# Side-chain replacements in a minibinder against a DUF3168 domain-containing protein

The target was a DUF3168 domain-containing protein from Actinomycetes.

Target sequence: MSSPLFRPTSLLVCSAWLRLASGVRVDTKLPDTVDEALRTDGFIRIGGALGGDPGLEVPMRNPVVFVECWVAPNPGGQGDPQETAWLTADQIAARLLEATWDRQLQGVDVDLSTFGNYAPARVHDVIALTEPERVEEEKSDFARVDIDLAFTWTQGA

Starting minibinder sequence: HSLLDEAQEGMSPKARKILRSIVDNFYKYVIISPETLAEYLKRKHPKFLSDEELERIKEFHRKMLEEYNQ

The predicted pose of the binder on its target:
């Protein structure tokens, strides 16, 4: 009748929230190739997560997540490709910062169904530890804007 | 003798700045455990904070949380 539910992790819960808040793909690795979405929509890479998966006796989880907003320059787009990529990356990070103040994104159950059959999870609060900050990449022309976020979430029944 | 004054004694200028930032921005750090904060700071300042300084910052944050929760 029902399958066992997997326990959600901070990485998955925070990924789902970031996707919900931004509309942008989220993963721990950048794509192997530059696709249309990376040029036009951007990509969120989670560079790391700290402190989010305590023992079973701790009902509230409080990870810190290092969020990277990446955009590749689009030669086929309008305006200067590099400048447009930076503005788009700024906009993604700004949307995440604004989401930390958005009441519709606080106290929200996140959709983990794309990851598998997980127990429900609720994000109660997200706080920005830093302002969005541009990061120059020496080996690529990709735009990158970073923001560090602290989450409060719980696993549901 | 405040918790901040005691915690800053003998610390580097960088560590003192971080301690002041924890106080000034407590609303940001209140949900972060002392252990998570220490790991966060170690990652953000890997060459500027000694293990002893990280441990003292961790304990300072624990005391701040204990006072807040009373």
């Amino acid at each position: 009748m029902s399958s066992p539910l997997f326990r959600p992790t901070s990485l998955l819960v925070c990924s789902a929230w970031l996707r919900l808040a931004s509309g942008v793909r989220v993963d721990t690795k950048l794509p192997d190739t530059v696709d249309e979405a990376l040029r036009t929509d951007g990509f969120i890479r989670i560079g790391g997560a700290l402190g989010g998966d305590p023992g079973l006796e701790v009902p509230m989880r409080n990870p810190v997540v290092f969020v990277e907003c990446w955009v590749a320059p689009n030669p086929g787009g309008q305006g200067d490709p590099q400048e447009t990529a930076w503005l788009t990356a700024d906009q993604i990070a700004a949307r995440l910062l604004e989401a930390t103040w958005d009441r519709q994104l606080q106290g929200v159950d996140v959709d983990l169904s794309t990851f598998g059959n997980y127990a429900p999870a609720r994000v109660h609060d997200v706080i920005a530890l830093t302002e969005p900050e541009r990061v120059e990449e020496e080996k690529s022309d990709f735009a990158r804007v970073d923001i560090d976020l602290a989450f409060t979430w719980t696993q549901g029944a | 003798h405040s918790l901040l004054d005691e915690a800053q004694e003998g610390m580097s200028p960088k560590a003192r700045k971080i301690l002041r930032s924890i106080v000034d921005n407590f609303y940001k750090y209140v949900i972060i455990s002392p252990e998570t904060l220490a790991e966060y700071l170690k990652r953000k300042h890997p060459k500027f904070l000694s293990d002893e300084e990280l441990e003292r910052i961790k304990e300072f944050h624990r005391k701040m949380l204990e006072e807040y929760n009373q």

All structures were computed, and every effect described reflects how a predicted interface was scored, not a measurement.

## 1. Methionine in place of Arg43

Predicted binding was weaker with methionine in place of the binder's Arg43, in helix 3. Arginine had donated a hydrogen bond to the backbone of target Gly47 and rested against target Phe66. Methionine kept the Phe66 contact and reached target Leu50, but could not supply the hydrogen bond.

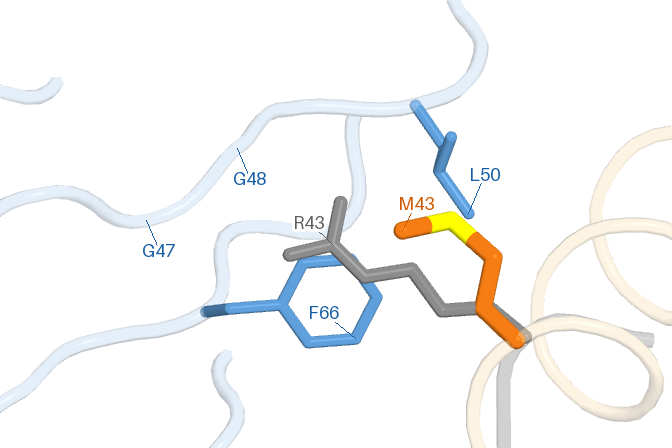
Methionine (orange) in place of Arg43 (gray), with target Gly47, Leu50 and Phe66 in blue. These views use one predicted model apiece and draw its polar contacts as dashes; a bond that most other predictions lack is treated as absent in the text.

## 2. Valine in place of Arg43

Valine in place of the binder's Arg43 left the ranking about the same. It touched only target Phe66 and also lacked the Gly47 hydrogen bond, so the loss of that bond cannot by itself explain the methionine result. The starting design remained the parent sequence, the best so far and the basis of the next mutant.

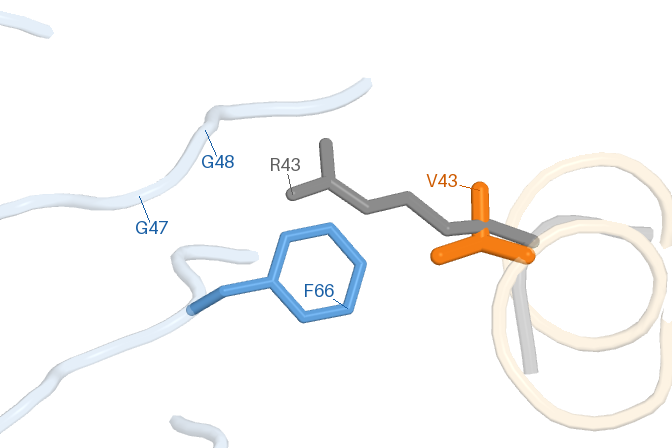
Valine in place of Arg43, near target Gly47 and Phe66.

## 3. Arginine in place of Lys28

With arginine in place of Lys28, in the binder's helix 2, the mutant ranked worse. Lysine had lain against target Ile127 and Leu129, whereas arginine met only Ile127. The charge was unchanged, so lysine's slimmer chain may have fitted this hydrophobic pair better.

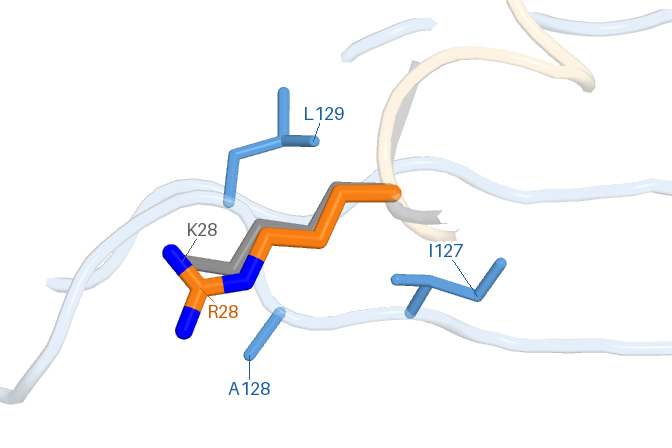
Arginine in place of Lys28, near target Ile127 and Leu129.

## 4. Leucine in place of Ile32

Leucine in place of Ile32, in the loop between binder helices 2 and 3, made little difference to predicted binding. Isoleucine had touched target Val64, Leu129 and Ala150. Leucine kept only Val64, and binder Thr36 lost target Leu50 and Val64. Two gains may have compensated: binder Lys28 formed a hydrogen bond to the backbone of Leu129, and binder Tyr29 settled against that same residue. The parent sequence kept isoleucine.

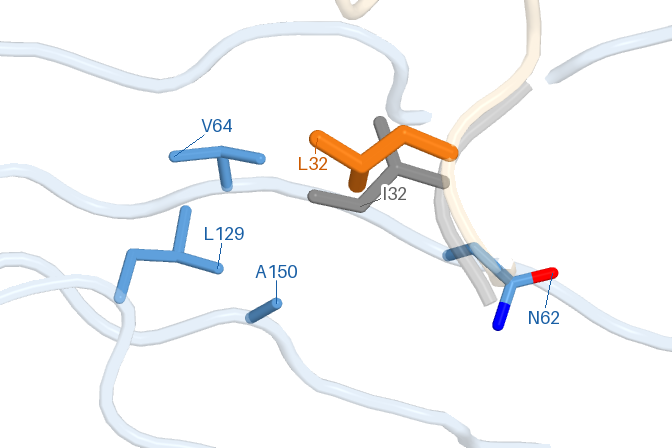
Leucine in place of Ile32, near target Val64, Leu129 and Ala150.

## 5. Threonine in place of Ile31

Threonine in place of Ile31, in the same binder loop, was superior by the score and entered the parent sequence. Isoleucine had made a backbone hydrogen bond to target Asn62 and touched target Ile127 and Ala150. Threonine only grazed target Asn62 and Thr152, while binder Lys44 gained contact with target Phe66. These contacts do not readily explain the gain, though a small polar side chain may suit those two polar neighbours.

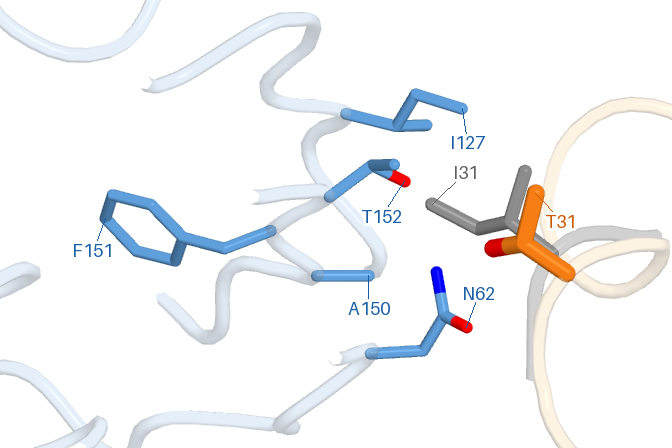
Threonine in place of Ile31, near target Asn62, Ile127, Ala150 and Thr152.

## 6. Aspartate in place of Glu55

The mutant with aspartate in place of Glu55, in binder helix 4, ranked level with the parent sequence and was not kept. Neither acid had a lasting contact with the target. Binder Tyr29 came against target Leu129, without evident benefit.

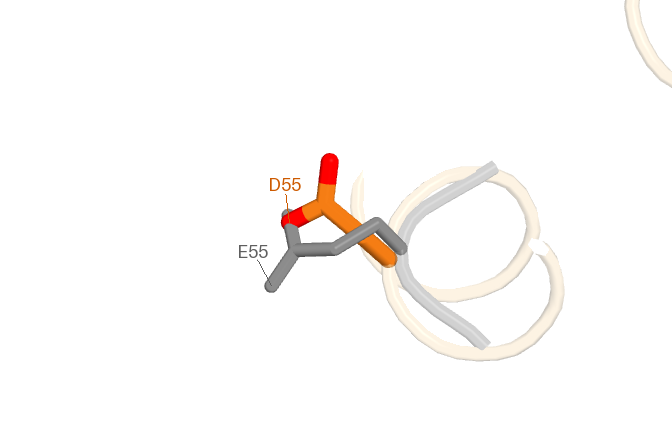
Aspartate in place of Glu55, with no target residue close enough to draw.

## 7. Proline in place of Glu66

Predicted binding was essentially unchanged by proline in place of Glu66, late in binder helix 4. Neither residue engaged the target, although binder Tyr29 again met target Leu129. Proline usually disrupts helices, but may have mattered little so near the chain's end. Glutamate stayed.

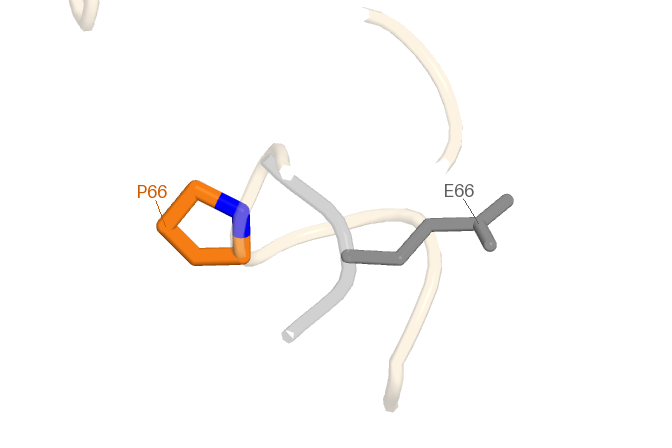
Proline in place of Glu66, with no target residue in drawing range.

## 8. Asparagine in place of Thr31, glutamine in place of Glu39

With asparagine in place of Thr31 and glutamine in place of Glu39, the mutant was expected to be a stronger binder, and it became the parent sequence. In the binder's loop, asparagine made a hydrogen bond to target Thr152, which threonine had only brushed. In helix 3, glutamine removed a negative charge and touched target Leu50 as glutamate had. Binder Tyr29 gained target Leu129, while binder Lys44 lost target Phe66. The new hydrogen bond is a plausible contributor, but neither replacement was tested alone.

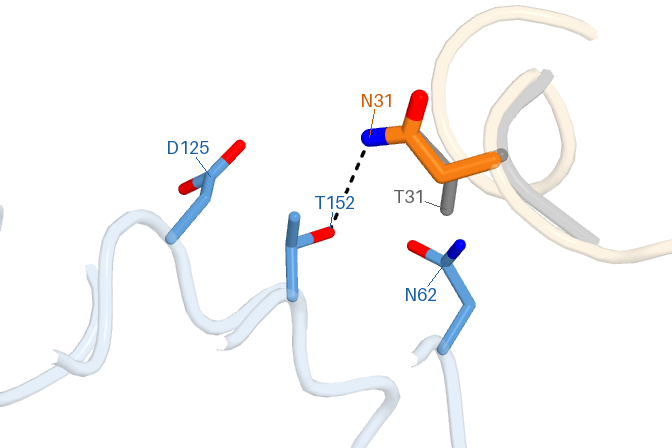
Asparagine in place of Thr31, near target Asn62, Asp125 and Thr152.

## 9. Tyrosine in place of Ile32

Tyrosine in place of the binder's Ile32 made predicted binding far weaker. Isoleucine had nestled among target Val64, Leu129 and Ala150. The mutant could not be placed reliably on the target, so there were no new contacts to interpret. A large ring with a polar tip may not fit this hydrophobic patch.

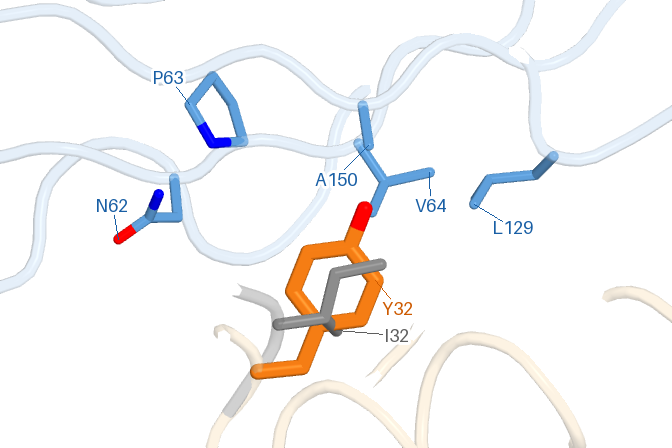
Tyrosine in place of Ile32, with target Val64, Leu129 and Ala150.

## 10. Alanine in place of Tyr29

The design ranked far worse with alanine in place of Tyr29, in binder helix 2. The tyrosine had leaned on target Leu129, whereas alanine made no lasting contact. The hydrogen bond from binder Asn31 to target Thr152 also disappeared, suggesting that the ring both covered Leu129 and helped position the adjoining loop.

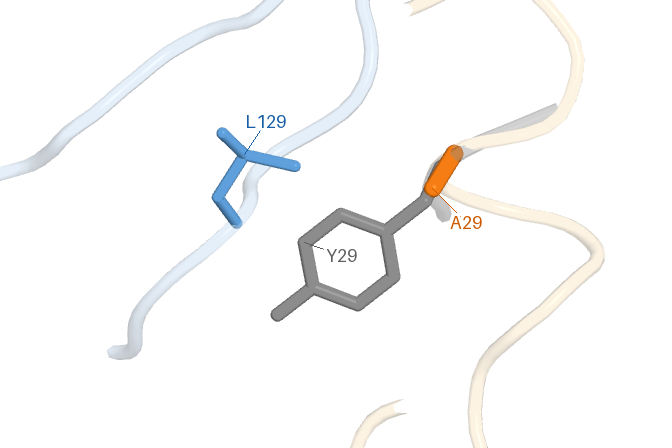
Alanine in place of Tyr29, near target Leu129.

## 11. Histidine in place of Tyr40

Histidine in place of Tyr40, in binder helix 3, was greatly inferior by the score. Like tyrosine, it touched target Val64, Phe66 and Leu129 and made a hydrogen bond to target Asp148. However, it no longer packed against Asp148, and binder Asn31 lost its bond to target Thr152. The smaller, more polar ring perhaps filled this largely hydrophobic site less well, despite having similar neighbours.

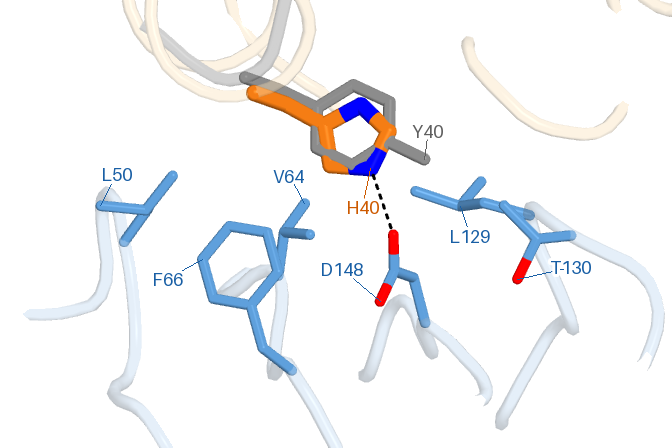
Histidine in place of Tyr40, near target Val64, Phe66, Leu129 and Asp148.

## 12. Leucine in place of Ile32, serine in place of Lys44

Combining leucine in place of Ile32 with serine in place of Lys44 gave a mutant expected to be a weaker binder. Leucine again kept only target Val64, which binder Thr36 no longer touched. In binder helix 3, lysine's salt bridge to target Asp148 gave way to a serine that hardly reached Asp148 or Phe66. Leucine alone had been neutral, which casts suspicion on the lost salt bridge, but that test used an earlier parent sequence.

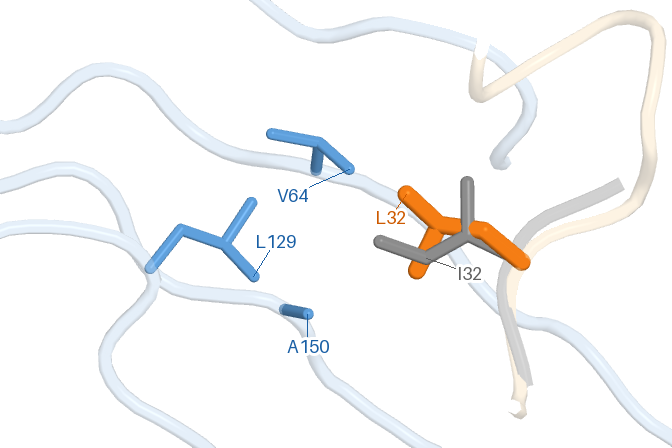
Leucine in place of Ile32 in the double mutant, near target Val64, Leu129 and Ala150.

## 13. Lysine in place of Arg56

The ranking held steady with lysine in place of Arg56, in binder helix 4. Both side chains are positive and neither had a persistent target contact. The parent sequence stayed as it was.

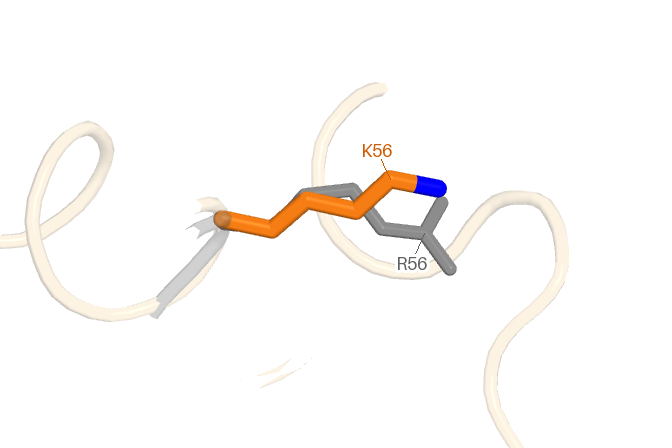
Lysine in place of Arg56, with no target residue near enough to show.

## 14. Serine in place of His1, histidine in place of Tyr27

Serine in place of His1, together with histidine in place of Tyr27, left predicted binding about where it was. The binder's first residue had no regular target contact in either form, and in helix 2 both rings merely skimmed target Ile127. Neither replacement was carried forward.

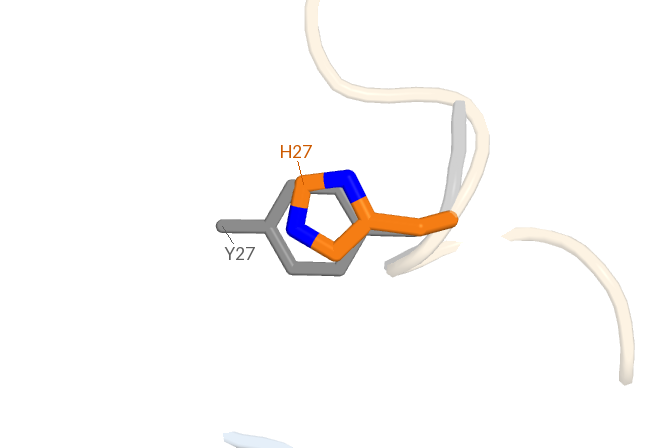
Histidine in place of Tyr27, with no target residue close enough to draw.

## 15. Aspartate in place of Glu53

Aspartate in place of Glu53, in binder helix 4, was comparable by the score and was not adopted. It shortened an acidic side chain that held no steady contact with the target before or after.

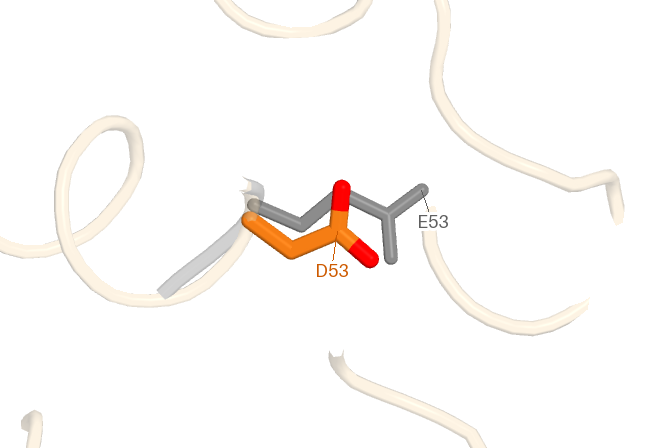
Aspartate in place of Glu53, with no target residue in drawing range.

## 16. Tryptophan in place of Ile32, leucine in place of Arg43

Predicted binding was much weaker with tryptophan in place of the binder's Ile32 and leucine in place of its Arg43. Isoleucine had contacted target Val64, Leu129 and Ala150, and arginine target Gly47 and Phe66, but the mutant had no trustworthy bound arrangement. The tyrosine result at position 32 suggests that bulk was again a problem, although the two replacements cannot be separated.

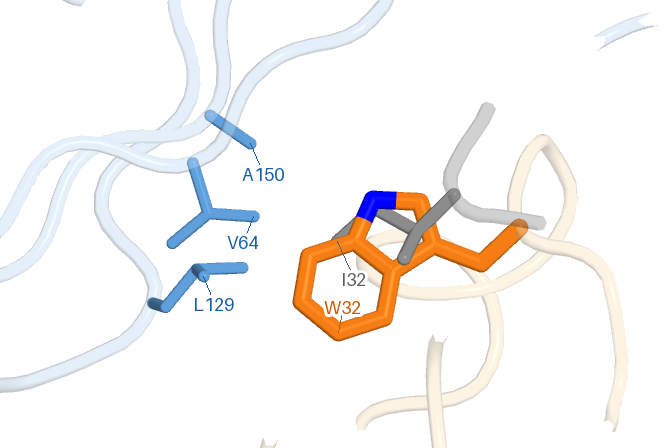
Tryptophan in place of Ile32, with target Val64, Leu129 and Ala150.

## The final design and what the predictions favored

Mutant 8 was the best overall, carrying asparagine in place of the original Ile31 and glutamine in place of Glu39. It ranked better than the start, and its interface was predicted with confidence.

Final sequence: HSLLDEAQEGMSPKARKILRSIVDNFYKYVNISPETLAQYLKRKHPKFLSDEELERIKEFHRKMLEEYNQ

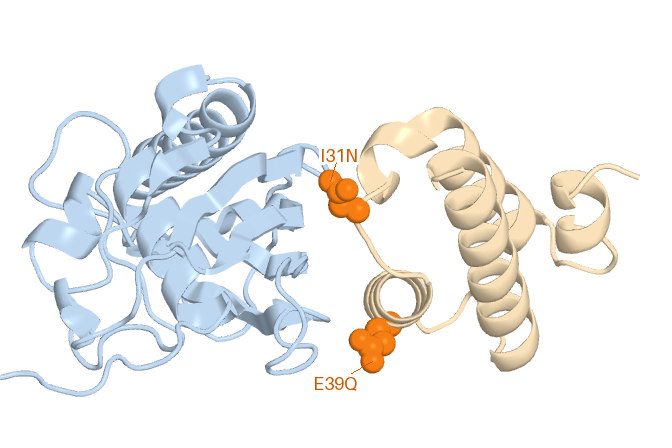
The final complex, with the target pale blue, the binder pale orange and the side chains that differ from the start as orange spheres.

The predictions favored a binder that covered the target's hydrophobic Val64, Phe66, Leu129 and Ala150 with side chains of suitable size. That meant tyrosine at binder positions 29 and 40, and a branched aliphatic residue at 32, where isoleucine was kept and leucine was tolerated in the starting design. Binder Lys28 lay across target Ile127 and Leu129, while binder Thr36 and Gln39 covered target Leu50.

Around this patch, the favored design offered polar partners: Asn31 for target Thr152, and Tyr40 and the positive Lys44 for target Asp148. Binder Arg43 bonded to the backbone of target Gly47, although valine did about as well without that bond.

The predictions argued against large aromatics at binder position 32, alanine at 29, histidine at 40, arginine at 28, methionine at 43 and, less certainly, losing the charge at 44. The replacements tried in helix 4 and at positions 1 and 27 offered no predicted advantage.